Q: The target is an HNH nuclease domain-containing protein from Bacilli, with this sequence: MKIGHSKKAAQNQQYEDYWKLTVEYSDINGSQFKDTLSIIIKYIDLHPELQNSELSSKEISAKYKELQKRIYSVYPKKDMASTRKSINQMVKLGFVEPFLKGYHRLTKKFLNANNNDKRALIFSEIFYKSANFQSSVTRDESDVRQINFFLMTLMYHPEKRFNRDEIVALMSTDIKSYSRGYLTYDELKSKVTFAKVIDFQGRKYNQIAYFFNFLQYVPGISVSKKKDSVVYTEDATIQLKDSISLRRDPTLFRIMRENIKQESIEKYGKVVCYLTKQELKGLVVSHIVRSADALRNMDVETAYDYENALLLEPNSDAYFDKHDLTFVEEGIPVYGNDVSEDFIKGKQGMKLDGFILTEKRLGYLVEHRNKFNSKNNVP

The starting design is a 64-residue minibinder: MLEEFKKAKTFKEANNFLKYTVWSLLEKADENDDIYSKEEKEAYEKFFEIFLDLVQEKRERERQ

Backbone model:
């Protein structure tokens, strides 16, 4: 492309086709990121009329301009477009709804997290579930989920790895054109050629760098230090069983694992079996209400809720999963007819601690005990 | 753009044109610092304000 024609050639680019990850603040732990997000959600809370579907574009625009001025007064920028970018990024990352109608239920938990690792895990859940790079404060492209598309394409890649050119190709893809939900390897190769023809990398190098930065928070992948590749990685610290949860959405299951891992560290200082309190390799995220049952009832929330699990050593999981082991409200184990005497003897005096028996966990355990009672003919 | 706007006879039609044509131009300018000058962004902001007022006038006429 000749110098002097670059502006016209860029205007011929199909803007709606590529991922629009425009970002002002990329450090999720930084004060600018957190303060900007806090101002936005406080503004939304003070203006419930923004939820009114009858609001005109002029009324919405007036509210949005007021928010822009508020943020600018705290973080002055070279122009108001930069301030709008700092707001739009929160929509694109999944925190804030288009037209300032609301915000993700985990946003306050993100802001109130007491350490960076906890904040990063909350971010990863919001980002995976809700990021939508095609949306902004003024554009609602709900149902576009680029991160899921990205991870599915990676999973079906022959090498389970992307180089930079392949990531750029994905960022130039209209995912709505691919009802399968991923690119085949041949389709990906064709998109690599297309992205080179339009010089996407040269024109959007900042957006590519920001994407690598946010991908570092997604469990199950590793981003190279040079930000030039992504590889699918296994984590063998805590096992994820081959199950409907893993096959349906392995990323949600990995987020579930990271949440229960953080709970264990918070409560015990280390990753332990919740029954034996032993730090062991190969611990299992053991569903209380089986994921198959939850998903059969279309209850995705329960299937991936870390409070619908116990962290158990493999032998305890084997009995618990089959309803041969359960727990009463006080956390004391109860054994079915098919449990070996050696196992029972080895667990003598052990129980689940009260501080991991949250209200939600106790509720899930009621259903588990009912199945245990049915299976073991408990009167 | 003005001729396309004149085809919008109702508030709903005019508001849709504003959302999908005029706001899209401002967003494009906002998201492409490497292409659009500060002066071009300011011009798009002024166009947006004009169309906001025109759409509001249509709404107010329909309410009478």
């Amino acid at each position: 492309m000749k110098i002097g024609h670059s502006k016209k050639a860029a205007q011929n680019q199909q803007y709606e086709d590529y991922w629009k990850l425009t970002v002002e603040y990329s450090d999720i732990n930084g004060s600018q990121f957190k303060d900007t997000l806090s101002i936005i959600i406080k503004y939304i809370d003070l203006h419930p009329e923004l939820q009114n579907s009858e609001l005109s574009s002029k009324e919405i625009s007036a509210k949005y301009k007021e928010l822009q001025k508020r943020i600018y007064s705290v973080y002055p920028k070279k122009d108001m477009a930069s301030t709008r970018k700092s707001i739009n990024q929160m929509v694109k990352l999944g925190f804030v709804e288009p037209f300032l109608k609301g915000y993700h239920r985990l946003t306050k938990k993100f802001l109130n997290a007491n350490n960076n690792d906890k904040r990063a895990l909350i971010f990863s859940e919001i980002f995976y579930k809700s990021a939508n790079f095609q949306s902004s404060v003024t554009r609602d492209e709900s149902d576009v989920r680029q991160i899921n598309f990205f991870l599915m394409t990676l999973m079906y890649h022959p090498e389970k790895r992307f180089n930079r050119d392949e990531i750029v190709a994905l960022m130039s893809t209209d995912i709505k054109s691919y009802s399968r939900g991923y690119l085949t390897y041949d389709e990906l190769k064709s998109k690599v050629t297309f992205a080179k023809v339009i010089d996407f990398q040269g024109r959007k190098y900042n957006q590519i760098a920001y994407f690598f930065n946010f991908l570092q928070y997604v469990p199950g992948i590793s981003v190279s230090k040079k930000k030039d590749s992504v590889v699918y990685t296994e984590d063998a610290t805590i096992q994820l069983k081959d199950s409907i949860s893993l096959r349906r959405d392995p990323t949600l299951f990995r987020i579930m694992r990271e949440n229960i891992k953080q709970e264990s560290i918070e409560k015990y200082g280390k990753v332990v079996c919740y029954l034996t309190k032993q730090e062991l390799k190969g611990l299992v995220v053991s569903h209380i209400v089986r994921s198959a049952d939850a998903l059969r009832n279309m209850d995705v929330e329960t299937a991936y809720d870390y409070e619908n699990a116990l962290l158990l050593e493999p032998n305890s999981d084997a009995y618990f999963d089959k309803h041969d082991l359960t727990f009463v409200e006080e956390g004391i184990p109860v054994y079915g007819n098919d449990v070996s005497e050696d196992f029972i003897k080895g667990k003598q005096g052990m129980k689940l601690d009260g501080f991991i028996l949250t209200e939600k966990r106790l509720g899930y355990l009621v259903e588990h005990r009912n199945k245990f009672n049915s299976k073991n003919n408990v009167p | 753009m003005l001729e396309e706007f004149k085809k919008a006879k109702t508030f709903k039609e005019a508001n849709n044109f504003l959302k999908y044509t005029v706001w899209s131009l401002l967003e494009k300018a906002d998201e492409n610092d490497d292409i659009y000058s500060k002066e071009e962004k300011e011009a798009y902001e002024k166009f947006f304000e004009i169309f906001l007022d025109l759409v509001q006038e249509k709404r107010e006429r329909e309410r009478q």

Where does it sit?

A: Its second and third helices lie against a mostly polar surface, running from the target's Ser56, Ser57 and Ser61 past Phe99 to basic residues such as Arg84 and Lys92. All structures here are computed, and every change in binding is a prediction model's assessment of the interface, not a measurement.

Q: What does Gln56Glu, in the binder's third helix, do?

A: It is predicted to boost binding, and this mutant becomes the parent sequence, the best so far and the basis for comparison. Glutamine rests against target Lys58; glutamate keeps that contact and adds a hydrogen bond to target Ser56. That bond, and a negative charge near the lysine, may outweigh the loss of binder Arg59's hydrogen bond to the target's Glu54 backbone.

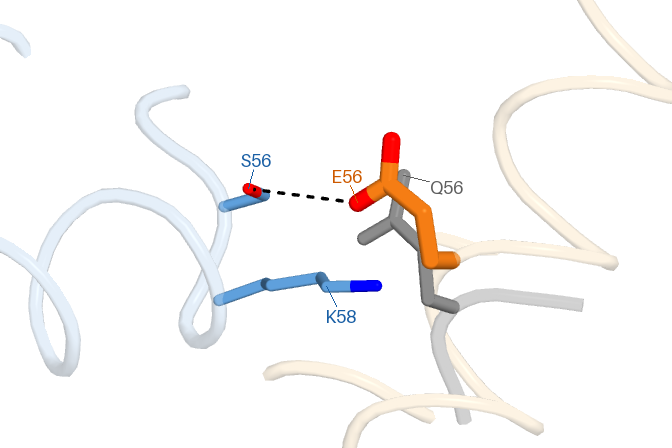
Gln56Glu, with the old side chain in gray, the new one in orange, and target Ser56 and Lys58 in blue. Here and below, any dashes link polar atoms that lie close in one sampled model; the text counts only contacts that most of the models share.

Q: And Asn15Glu, in the second helix?

A: Predicted binding is about the same, so asparagine stays. It hydrogen-bonds to target Ser57 and to the backbone of target Leu55 and Ser57. Glutamate keeps the Ser57 bonds but drops the one to Leu55. Elsewhere, binder Phe11, Leu18 and Trp23 lose some packing while binder Lys38 gains a bond to the target's Lys78 backbone, perhaps compensating.

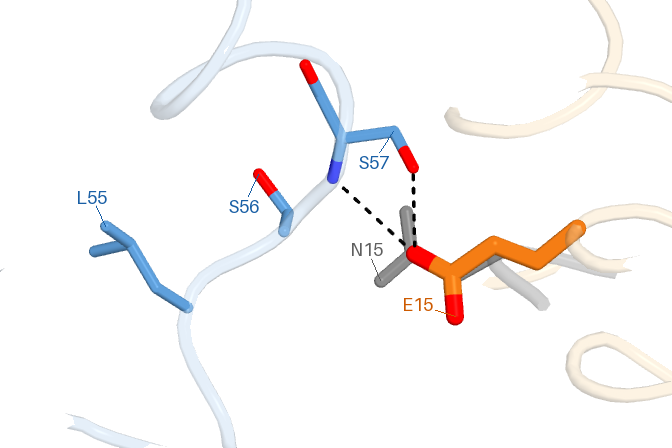
Asn15Glu beside target Leu55, Ser56 and Ser57.

Q: How does Ser24Lys fare, further along that helix?

A: The calculation neither favors nor disfavors it, and it is set aside. Serine only grazes target Thr138 and Arg139, whereas lysine puts a positive charge near that arginine. Any repulsion may be offset by binder Glu27, which trades a hydrogen bond to target Thr138 for a salt bridge with Arg139.

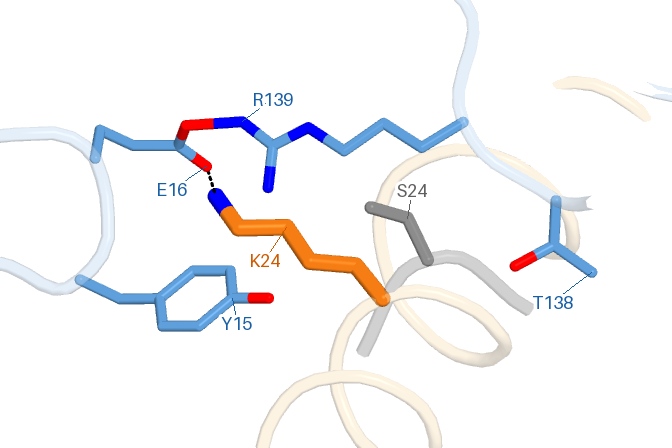
Ser24Lys with target Tyr15, Glu16, Thr138 and Arg139.

Q: What about Glu49Ile, in the third helix?

A: It is expected to make little difference, so the parent sequence stands. Glutamate forms a salt bridge with target Lys65, while isoleucine finds no lasting partner. Binder Glu45 also loses its bridge to target Arg84, but binder Trp23 and Glu27 gain packing. These bridges appear dispensable.

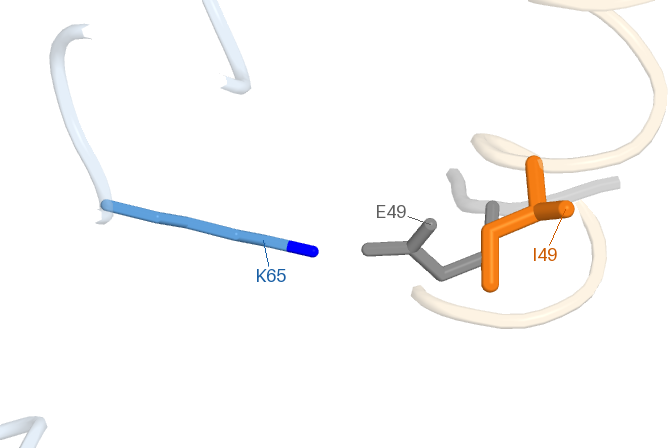
Glu49Ile and target Lys65.

Q: What happens with Phe11Gln, in the second helix?

A: This mutant is a far poorer predicted binder and is dropped. The phenylalanine ring lies against target Ser56, and with glutamine the model cannot place the binder reliably. A flexible, polar side chain may be a poor substitute for that broad, flat surface.

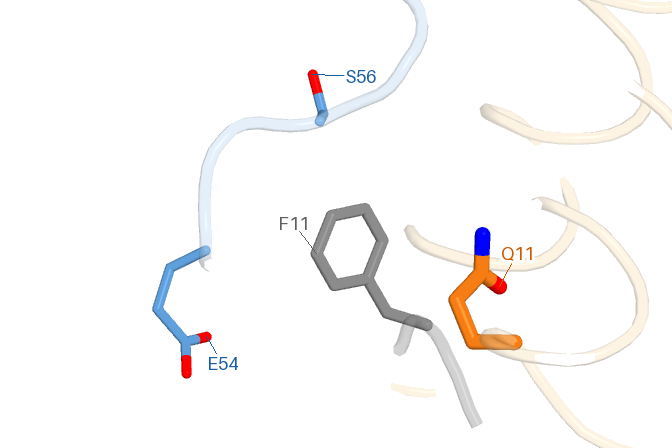
Phe11Gln near target Glu54 and Ser56.

Q: And Arg59Ser, late in the third helix?

A: It is expected to hurt, so arginine is retained. Binder Arg59 touches and hydrogen-bonds to target Ser56, and forms a salt bridge with target Glu59. Serine is probably too short to do the same, though the mutant's placement is too uncertain to show its contacts.

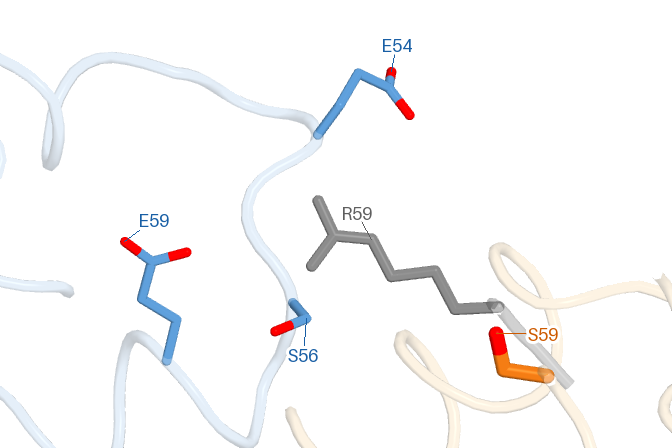
Arg59Ser with target Glu54, Ser56 and Glu59.

Q: What does Val55Leu do, one turn earlier?

A: The calculation favors it, and it joins Gln56Glu in the parent sequence. Valine makes no consistent contact with the target, but the longer leucine reaches target Ser57. Binder Glu27 also settles against target Ser136, while binder Asp30, Asn32 and Asp33 lose contacts with target Ala81, Lys204 and Lys85, respectively. Closer packing around Ser57 seems to be worth more than those losses.

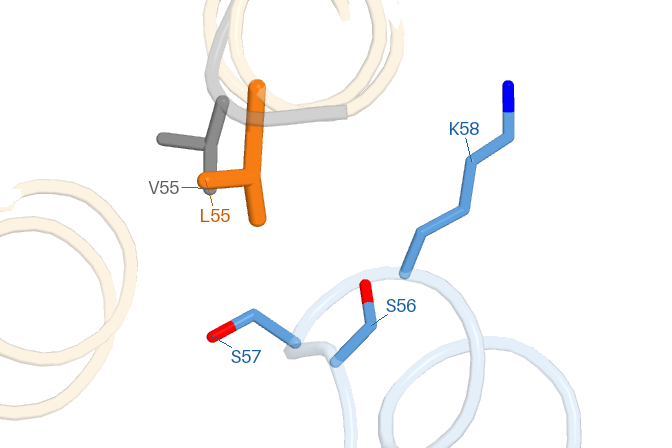
Val55Leu beside target Ser56, Ser57 and Lys58.

Q: How about Tyr20Arg, in the second helix?

A: It is expected neither to help nor to hurt, and is not kept. Tyrosine leans on target Phe99, whereas arginine holds no steady contact, and the bridge from binder Glu45 to target Arg84 disappears. The aromatic pairing apparently contributes little.

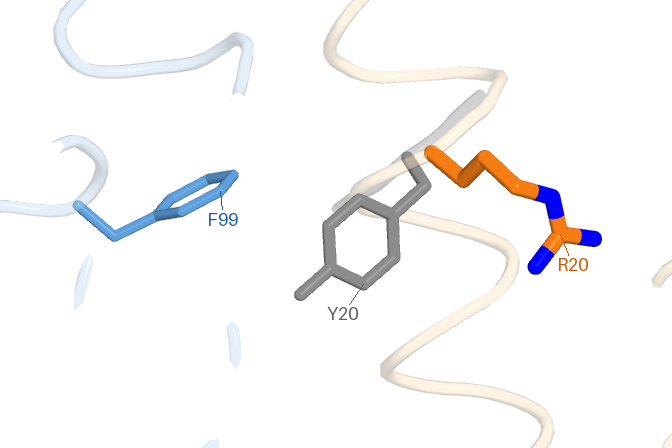
Tyr20Arg and target Phe99.

Q: And Lys28Arg, on the same helix?

A: The mutant is a comparable predicted binder, so lysine remains. Lysine just brushes target Tyr15; arginine packs against it and forms a salt bridge with target Glu16. The contacts do not explain why this brings no gain.

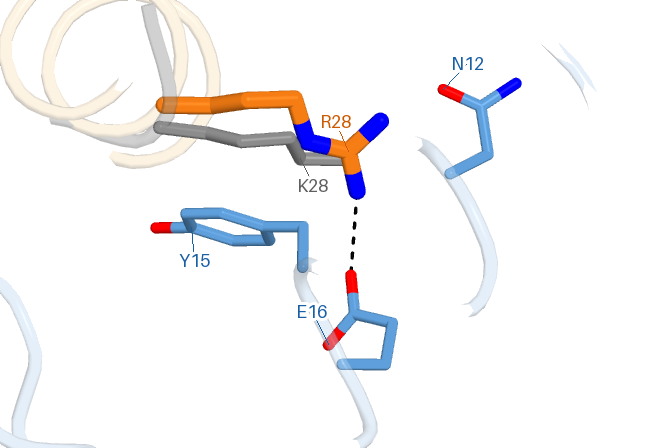
Lys28Arg with target Asn12, Tyr15 and Glu16.

Q: What comes of Leu55Pro?

A: It is predicted to diminish binding sharply, and leucine stays. Leucine packs against target Ser57, but with proline no dependable binding arrangement emerges. Proline lacks the backbone amide hydrogen that a helix uses, so it probably distorts the third helix as well as removing that packing.

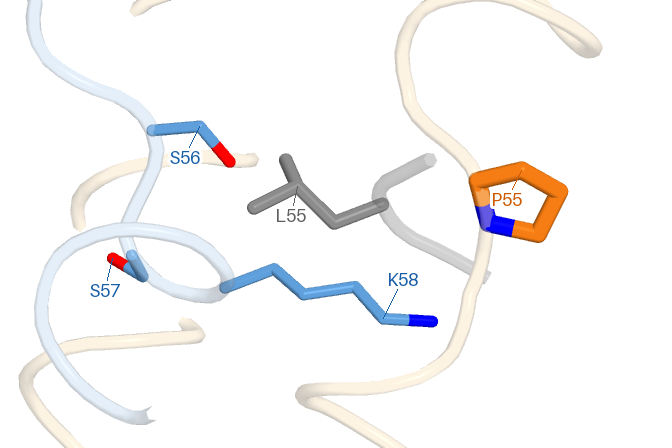
Leu55Pro, laid onto the parent sequence's pose, with target Ser56, Ser57 and Lys58.

Q: What about Leu52Tyr, also in the third helix?

A: The calculation strongly disfavors it, so it is discarded. Leucine sits against target Ser57 and Lys58. Tyrosine keeps both contacts and also touches and hydrogen-bonds to target Ser61. Binder Lys12 loses its salt bridge to target Glu54, while binder Asp33 gains one to target Lys85. The contacts alone do not account for so large a drop; the bulkier ring may shift how the helices sit.

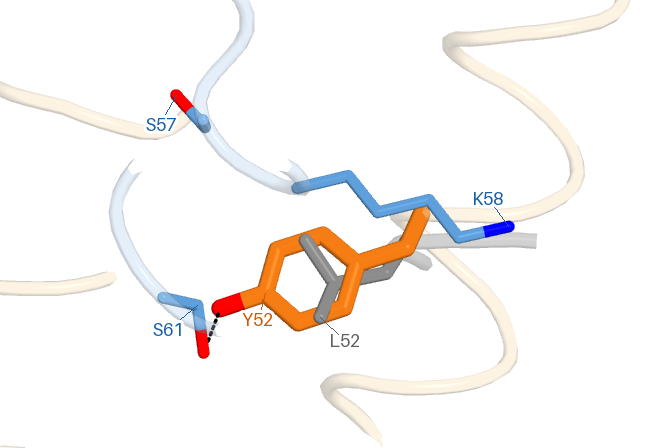
Leu52Tyr beside target Ser57, Lys58 and Ser61.

Q: How does Phe47Glu fare, earlier in that helix?

A: It is expected to help, and it enters the parent sequence. Phenylalanine touches target Met1, while glutamate has no stable target partner, so the contacts offer no clear reason. Possibly an added negative charge suits the target's basic surface.

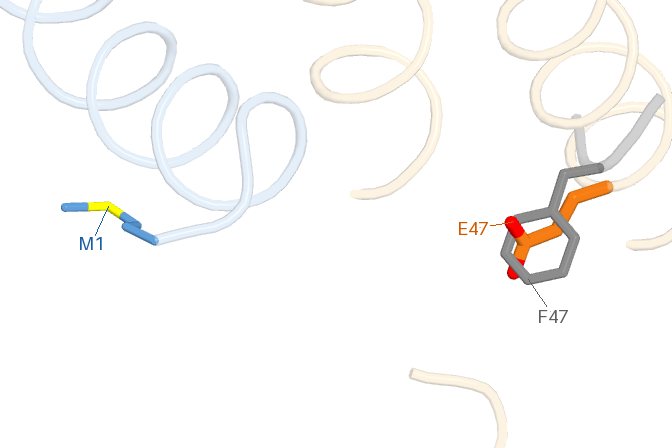
Phe47Glu and target Met1.

Q: And Asn15Arg, in the second helix?

A: This is a much poorer predicted binder, and the parent sequence is unchanged. Asparagine nestles against target Ser56 and hydrogen-bonds to target Ser57 and the nearby backbone. With arginine, the model settles on no trustworthy pose. Since glutamate is tolerated here in an earlier parent sequence, arginine's length or positive charge is a likelier cause than the loss of asparagine itself.

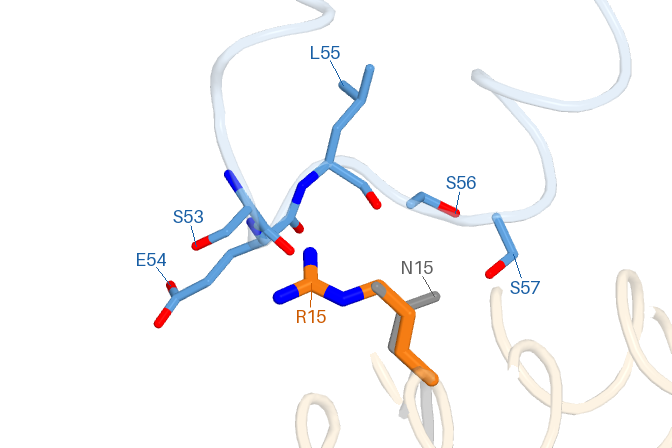
Asn15Arg, laid onto the parent sequence's pose, with target Ser53 through Ser57.

Q: Which design comes out best overall?

A: Gln56Glu/Val55Leu/Phe47Glu, a far better predicted binder than the start, with a confidently modelled interface. Its sequence is: MLEEFKKAKTFKEANNFLKYTVWSLLEKADENDDIYSKEEKEAYEKEFEIFLDLLEEKRERERQ

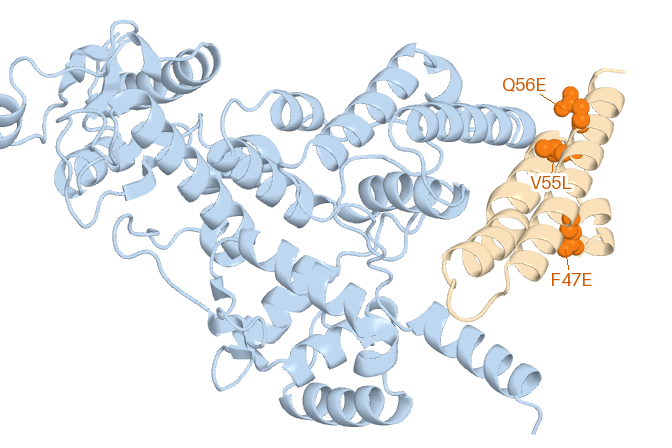
The final complex, with the target in pale blue, the binder in pale orange, and the Gln56Glu/Val55Leu/Phe47Glu side chains as orange spheres.

Q: So what does this target want from a binder?

A: The predictions favor a close fit around target Ser56, Ser57 and Lys58. On the binder, that means an aromatic ring at 11, a modestly sized hydrogen-bonding side chain at 15, leucines at 52 and 55, glutamate at 56 and a long, basic arginine at 59. Glutamate is also preferred to phenylalanine at 47.

In the final model, binder Trp23 spans the site from target Ser57 to Phe99 and Thr138, and binder Asp30, Glu31, Asp34 and Asp53 pair with target Arg84, Lys92, Lys204 and Lys58, though no mutant tests those positions. The mutations at binder positions 20, 24, 28 and 49 change little, so an extra salt bridge is no guarantee of a gain. The predictions argue against glutamine at 11, serine at 59, proline within the helix at 55, and bulky replacements such as arginine at 15 or tyrosine at 52.